Point mutations in a minibinder designed against the bacterial flavoprotein WrbA

The starting design is a helical minibinder of 90 residues that rests its third and fourth helices against the C-terminal region of the target, WrbA. Both the structures and the verdicts on binding described here come from computation, and none has been checked by experiment.

Target sequence: MKKLLIVYHTQGKRTGELAEAVLRGARSVEETDTTLKRAFDTTTEDLIAADGIIFGTPENFGYMSGALKDLFDRTFYLCENKVDAKPYALFVCAGNDGSGAVFNVERICTGLKLKKVCEPVVAVKLNTPEHVARCEEMGATLAAGLAYGIL

Starting binder sequence: MTAEELVNLYVETLKQMARTPAGDKERHKEFRDRAKAVAEEIKKKGLPQKHYDALDFIVEFAKTAKPAVFVPLSELLQEAIFAWLARARQ

Backbone model:
């Protein structure tokens, strides 16, 4: 059974709300084992065991959250050459535009040789129903792609 | 028709379905039937069985999944098949 990991940080409600939407979408595909974890609770072993990964973060000060950066700092060199080509996607909650968080998360993911498989969802200022739907669609897409050998 | 041309046609057929109003169930079925027919032609091209299985899955999935899910899935499958074909030429 393929494993999809959703790993995120949230300080308020917004990023958590999008993480739950991703989880709902992913769990509509029963053939994929989807797990939701906070970044502080996530380990190298979680990343290596996952067949696909969805990252979620607020944009804080033009960058990803400290919690997501901490995950990468703790795990990067332990995961290096062990996670190559794993599909990933990203969702971001931003106050201004989210571009710094997107750029820096994707830069690290490129360094890990993870494969970007869809455009990030970036919710600026507030989560709209469209943002929630796109997160559900992201979760369903990755879960289905893993389950049926597409990814 | 080449494998690449057929895969392009398969994806375009699903995109045409996506552009059809959701209430027009007869047109949606027509597009799914066309995509299935194209998938059967692709299955004659010597690709790995997993790609054939994925082609069938997406047509079936499109009965209930949103276009915002099944179209990107078809594009991901297209990418995987093209990568395989490129390696097979080396």
């Amino acid at each position: 059974m393929k494993k999809l990991l959703i790993v995120y940080h949230t300080q308020g409600k917004r990023t958590g709300e999008l993480a739950e939407a991703v989880l709902r979408g992913a769990r509509s595909v029963e053939e994929t084992d989807t797990t939701l974890k906070r970044a502080f609770d996530t380990t190298t072993e979680d990343l290596i065991a996952a067949d696909g990964i969805i990252f979620g973060t607020p944009e804080n000060f033009g960058y990803m959250s400290g919690a997501l950066k901490d995950l990468f700092d703790r795990t990067f060199y332990l995961c290096e050459n062990k996670v190559d080509a794993k599909p990933y996607a990203l969702f971001v909650c931003a106050g201004n535009d989210g571009s710094g968080a997107v750029f820096n998360v994707e830069r690290i993911c490129t360094g890990l040789k993870l494969k970007k498989v869809c455009e990030p969802v970036v919710a600026v200022k507030l989560n709209t129903p469209e943002h929630v739907a796109r997160c559900e669609e992201m979760g369903a897409t990755l879960a289905a792609g893993l389950a049926y050998g597409i990814l | 028709m080449t494998a690449e041309e057929l895969v392009n046609l398969y994806v375009e057929t699903l995109k045409q379905m996506a552009r059809t109003p959701a209430g027009d169930k007869e047109r949606h079925k027509e597009f799914r039937d066309r995509a299935k027919a194209v998938a059967e032609e692709i299955k004659k091209k010597g690709l790995p069985q997993k790609h054939y299985d994925a082609l069938d899955f997406i047509v079936e999935f499109a009965k209930t999944a949103k276009p915002a899910v099944f179209v990107p899935l078809s594009e991901l499958l297209q990418e995987a098949i093209f990568a395989w074909l490129a390696r097979a030429r080396q």

From binder helix 3, Ala54 and Ile58 lie against target Ile150, Phe57 against Ala144 and Tyr148, and Phe61 against Ala144. From helix 4, Ala68 touches target Glu137, and Val69 covers Glu137, Ala140 and Thr141. Binder Leu73 meets target Ala144 and Ile150, Leu76 meets Val117 and Leu151, and Leu77 meets Ile150. Binder Glu79 forms a salt bridge with target Lys115. Each variant carries one binder mutation and is compared with the parent sequence, the best design at that point.

The first variant, Leu76→Tyr, replaces a helix 4 side chain that rests on target Val117 and Leu151. The mutation is predicted to be harmful. Tyrosine reaches the same two residues, so the contacts alone do not explain the loss, though a rigid ring may fit between them less well than leucine does.

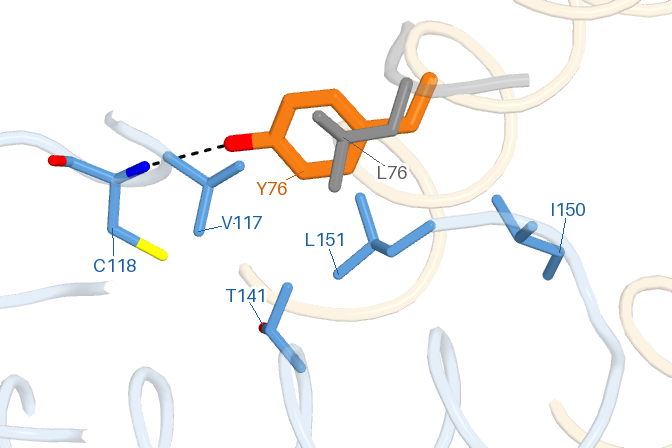
Leu76→Tyr beside target Val117, Ile150 and Leu151, with the old side chain in gray, the new one in orange and target residues in blue. Only one of the repeated predictions is pictured each time, with dashes for its possible hydrogen bonds; a bond that most other predictions lack is treated as absent in the text.

Phe57→Asn puts a small amide in helix 3 where a ring touches target Ala144 and Tyr148. It is computed to be neutral, and the parent sequence stays. Asn57 keeps only Tyr148, binder Phe61 gains a contact with that tyrosine, and binder Ala54 loses target Ile150. The gain may offset the losses, suggesting that position 57 need not be strongly hydrophobic.

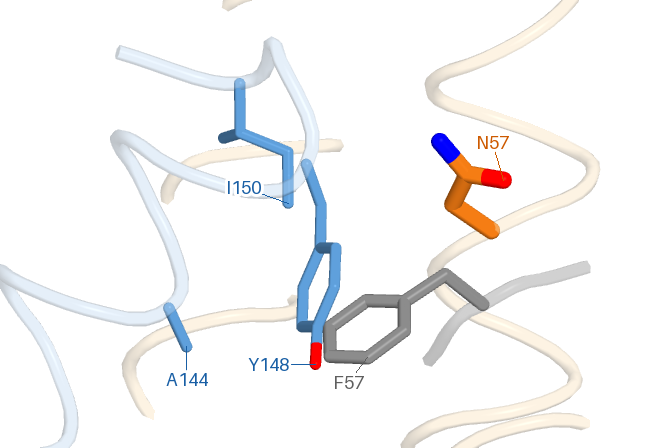
Phe57→Asn with target Ala144, Tyr148 and Ile150.

Leu73→Asn alters the helix 4 residue that lies on target Ala144 and Ile150. This is predicted to be very harmful, and the binder can no longer be placed on the target with confidence. Leu73 is central to the nonpolar patch, where an amide would probably give up water without finding hydrogen-bond partners.

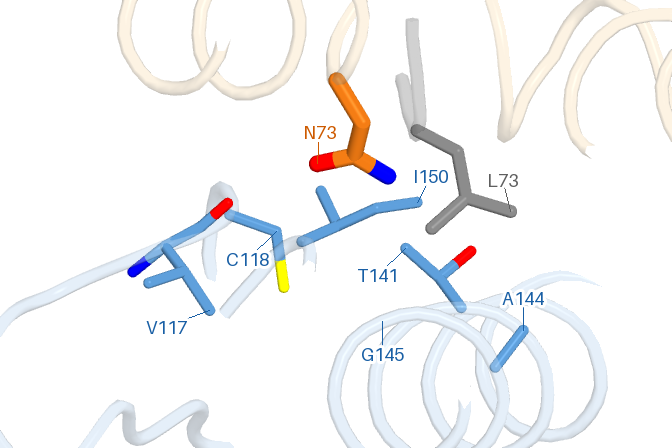
Leu73→Asn, overlaid on the parent's pose, with target Thr141, Ala144, Gly145 and Ile150.

Leu76→Pro returns to the leucine that touches target Val117 and Leu151. The result is computed to be strongly unfavorable, with no reliable bound arrangement. Proline lacks the backbone NH that a helix uses for hydrogen bonding, so it probably distorts helix 4 as well as removing leucine's reach.

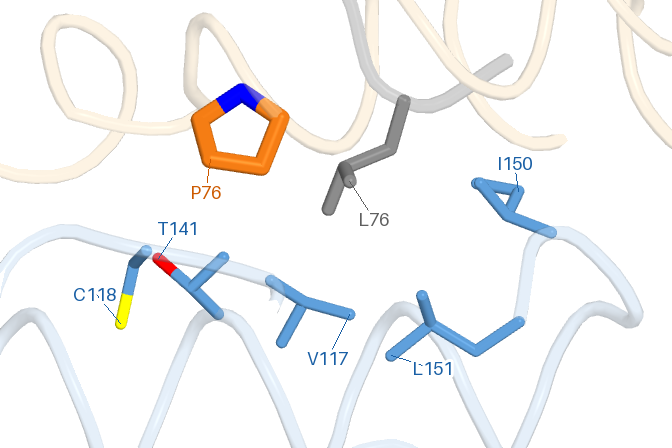
Leu76→Pro, overlaid on the parent's pose, with target Val117, Ile150 and Leu151.

In Ala54→Tyr, a large ring replaces the helix 3 methyl group that sits against target Ile150. The prediction is that this is very harmful. Tyr54 lies on target Tyr148 and Gly149 instead, while binder Ile58 and Phe61 gain Tyr148 and binder Trp84 gains Gly149. Meanwhile, binder Phe57 loses target Ala144, Leu76 loses Leu151, and Glu79 loses Lys115. The ring seems too large for the site, shifting the binder into a poorer position despite the new contacts.

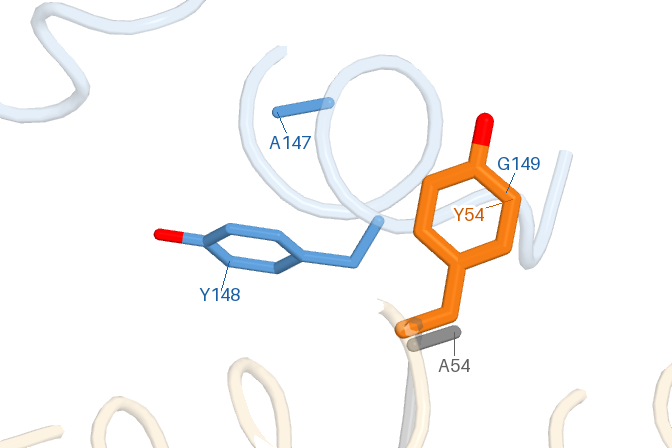
Ala54→Tyr, with the old binder overlaid on the new pose, near target Ala147, Tyr148 and Gly149.

Leu77→Arg brings a positive charge to a helix 4 position that contacts target Ile150. This mutation is computed to be highly unfavorable and leaves the binder's placement uncertain. A long, charged side chain is probably hard to accommodate where leucine covers a hydrocarbon surface.

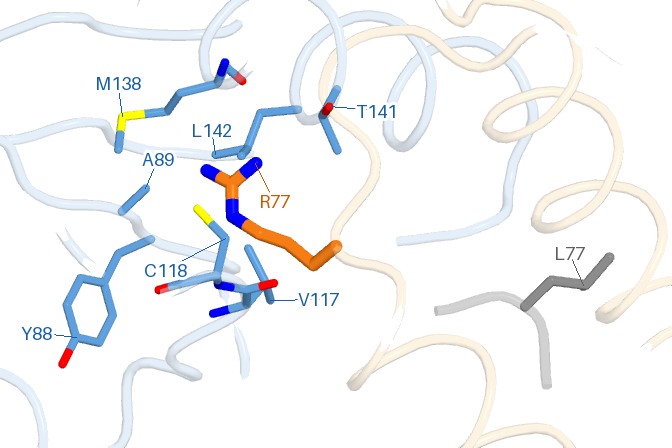
Leu77→Arg, overlaid on the parent's pose, with target Tyr88, Val117, Cys118, Met138, Thr141 and Leu142.

Leu76→Phe places a wholly nonpolar ring at the site facing target Val117 and Leu151. It is predicted to be harmful. Both contacts persist, and binder Lys66 gains a salt bridge with target Glu137. Since phenylalanine fares poorly as tyrosine does, the likely difficulty is the ring's bulk or shape more than the hydroxyl.

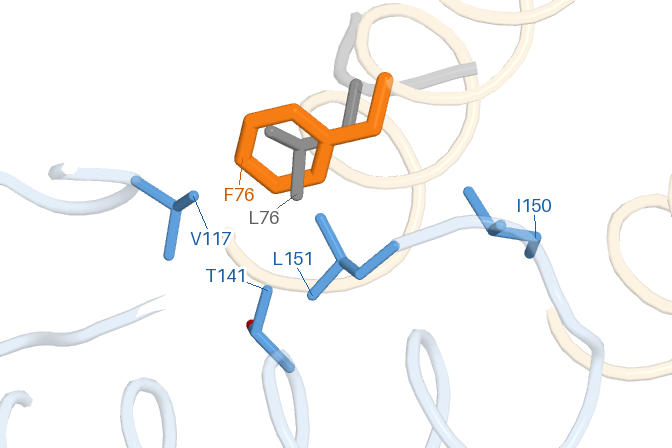
Leu76→Phe with target Val117, Thr141, Ile150 and Leu151.

Pro72→Gln changes a helix 4 residue that only grazes target Thr141. The mutation is predicted to be helpful, and this variant becomes the parent sequence. Gln72 itself just brushes target Cys118 and Thr141. Elsewhere, binder Lys66 forms a salt bridge with target Glu136, and binder Val69 loses Thr141. With so little direct contact, the benefit may come from restoring a backbone hydrogen bond and letting helix 4 settle differently.

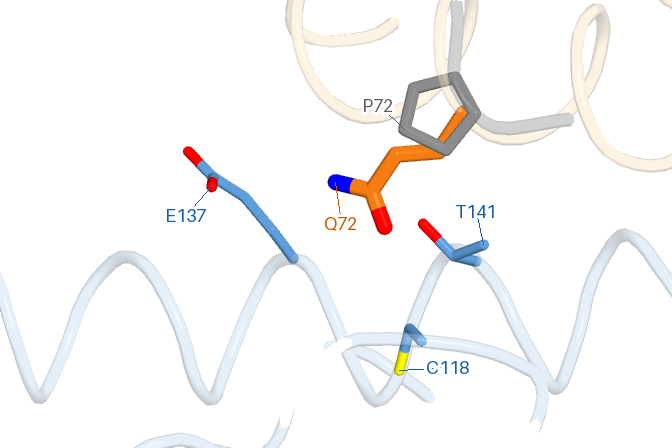
Pro72→Gln with target Cys118, Glu137 and Thr141.

In the new parent sequence, Lys66→Met removes the charge from the loop residue paired with target Glu136. The change is predicted to be harmless, but brings no gain and is not kept. Met66 lies along target Glu136 and Glu137, so packing by a flexible chain may substitute for the salt bridge.

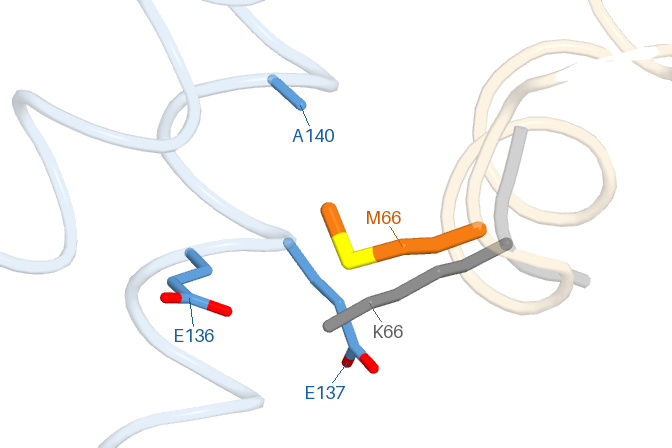
Lys66→Met with target Glu136, Glu137 and Ala140.

Leu76→Val shortens a side chain that, in this parent, rests on target Leu151 alone. The computed effect is strongly unfavorable. Val76 touches target Ile150 and Leu151, binder Phe57 gains Ile150, and binder Gln72 makes a hydrogen bond to target Thr141. These additions do not account for the decline. Valine branches close to the backbone and suits helices less well than leucine, and it may also fill the site differently.

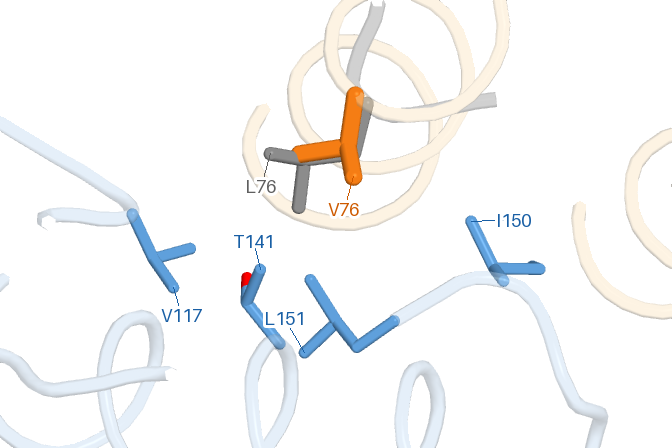
Leu76→Val with target Val117, Thr141, Ile150 and Leu151.

Glu79→Asp shortens the helix 4 acid that pairs with target Lys115. This is computed to be neutral, leaving the parent sequence in place. Asp79 has no lasting contact with the target, which suggests that the salt bridge contributes little.

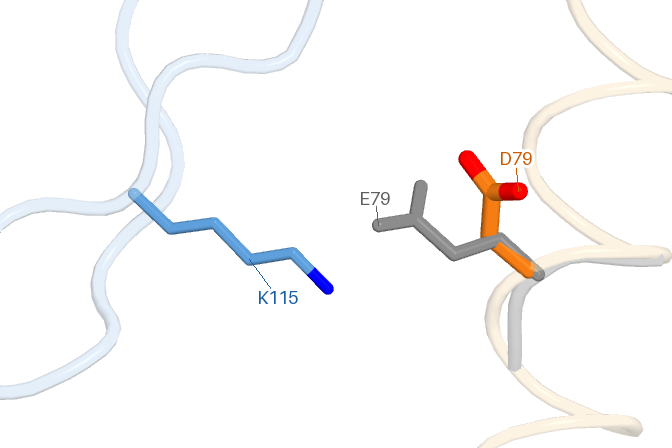
Glu79→Asp with target Lys115.

Lys66→Tyr puts an aromatic residue in place of the loop lysine that bridges to target Glu136. It is predicted to be very harmful, and no dependable model of the complex emerges. Loss of charge is an unlikely explanation by itself, because methionine is tolerated. The broad, stiff ring may instead disturb the loop or crowd the target's glutamates.

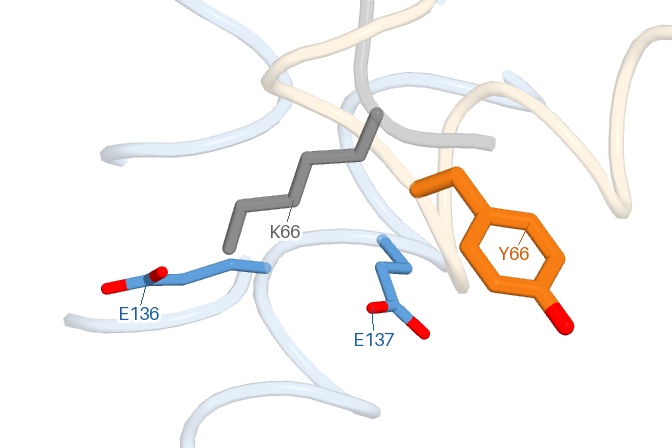
Lys66→Tyr, overlaid on the parent's pose, with target Glu136 and Glu137.

Leu76→Tyr is next made in the Gln72 parent, where the leucine touches target Leu151. Here it is computed to be strongly unfavorable. Tyr76 contacts target Val117, Thr141 and Leu151 and forms a hydrogen bond to the Val117 backbone. Binder Val69 and Gln72 gain packing against target Thr141, while binder Ala68 loses target Glu137. Making room for the ring may shift helix 4 at a cost that the new hydrogen bond does not repay.

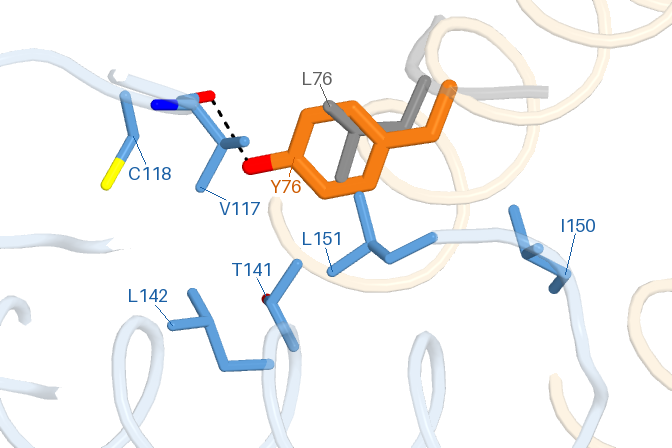
Leu76→Tyr with target Val117, Cys118, Thr141, Ile150 and Leu151.

Arg34→Lys exchanges one basic residue for another in helix 2, at a position with no persistent target contact. The swap is predicted to be harmless and is not adopted. Lys34 also stays clear of the target, as might be expected of a conservative change away from the interface.

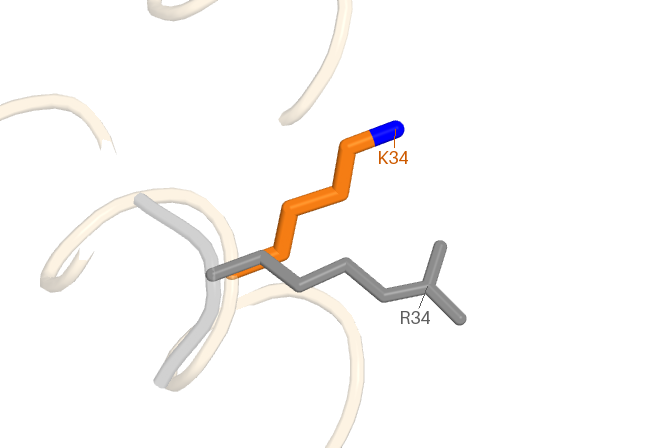
Arg34→Lys, with no target residue near enough to be drawn.

Glu79→Gln keeps the length of the side chain that pairs with target Lys115 but removes its charge. The computed outcome is neutral, so glutamate stays. Gln79 makes no stable target contact. Together with the aspartate variant, this implies that the ion pair is dispensable, perhaps because water competes for it at the rim of the interface.

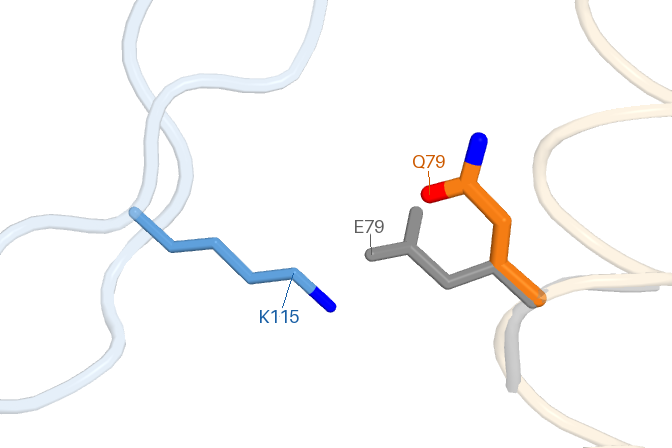
Glu79→Gln with target Lys115.

Ala68→Asn adds an amide to the helix 4 residue that touches target Glu137. This is predicted to be harmless, without improving on the parent sequence, which stands. Asn68 retains the contact and adds a hydrogen bond to the same glutamate. That bond may simply replace one that each group would otherwise make with water.

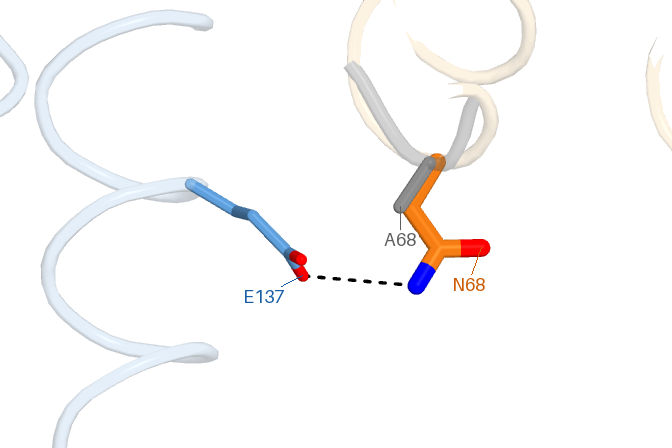
Ala68→Asn with target Glu137.

Phe57→His gives helix 3 a smaller, more polar ring where phenylalanine meets target Ala144 and Tyr148. The mutation is computed to be favorable and is carried into the parent sequence. His57 touches only Tyr148, while binder Phe61 gains that tyrosine and binder Leu77 regains contact with target Ile150. As with asparagine, a smaller residue seems to give Phe61 access to Tyr148. Histidine may do better because it keeps a ring against the tyrosine and the packing around Ile150 is preserved, although the two are tested in different parents.

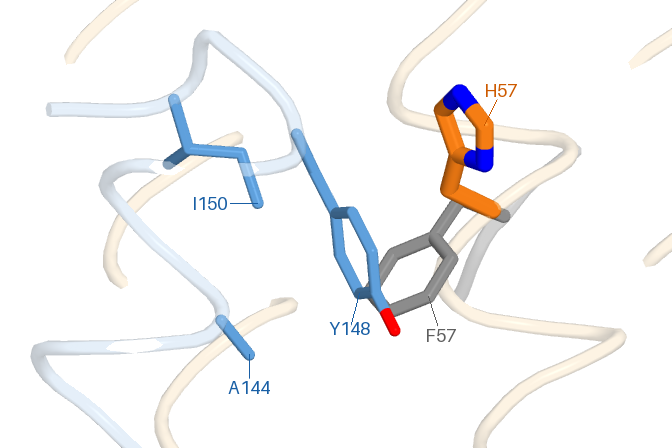
Phe57→His with target Ala144, Tyr148 and Ile150.

Glu79→Asp is repeated in the His57 parent, where the glutamate still pairs with target Lys115. Its predicted effect is negligible, and it is not retained. Asp79 again makes no sustained contact, consistent with a minor role for this salt bridge.

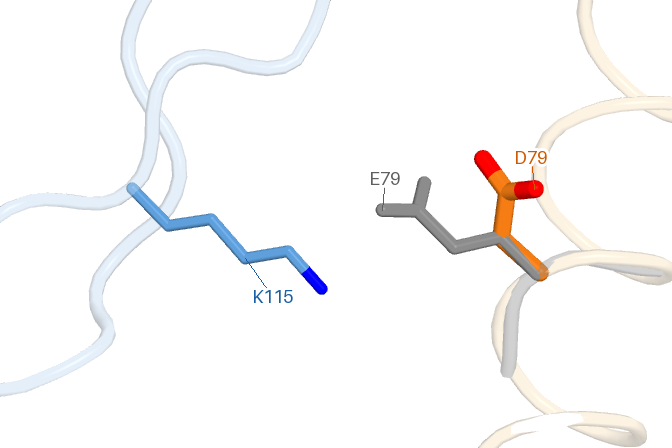
Glu79→Asp in the His57 parent, with target Lys115.

The best design overall carries Pro72→Gln and Phe57→His. It is predicted to be far better than the starting design, and its interface is modelled with confidence.

Final binder sequence: MTAEELVNLYVETLKQMARTPAGDKERHKEFRDRAKAVAEEIKKKGLPQKHYDALDHIVEFAKTAKPAVFVQLSELLQEAIFAWLARARQ

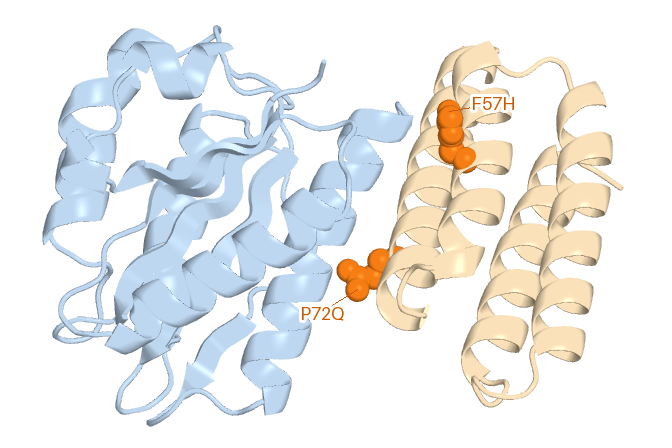
The final complex, with the target in pale blue, the binder in pale orange and the mutated side chains, His57 and Gln72, as orange spheres.

The predictions favor a binder that covers target Ala144, Tyr148, Ile150 and Leu151 with closely fitted, mostly nonpolar side chains. Binder Leu73, Leu76 and Leu77 appear to carry this interface, with Ile58, Phe61 and Val69 packing around them, though these last three are untested. Leucine is preferred at 76 over every replacement tried, and small alanine over tyrosine at 54. Histidine is favored at binder position 57, beside target Tyr148, and glutamine over proline at 72.

The polar rim is more permissive in these models. Binder position 66 accepts flexible lysine or methionine, 68 accepts alanine or asparagine, and 79 does not need its salt bridge. The changes to avoid are polar or charged residues at 73 and 77, aromatic rings at 54, 66 and 76, and proline or valine at 76. Extra contacts and hydrogen bonds do not by themselves improve predicted binding, which seems to depend more on how well the nonpolar center fits.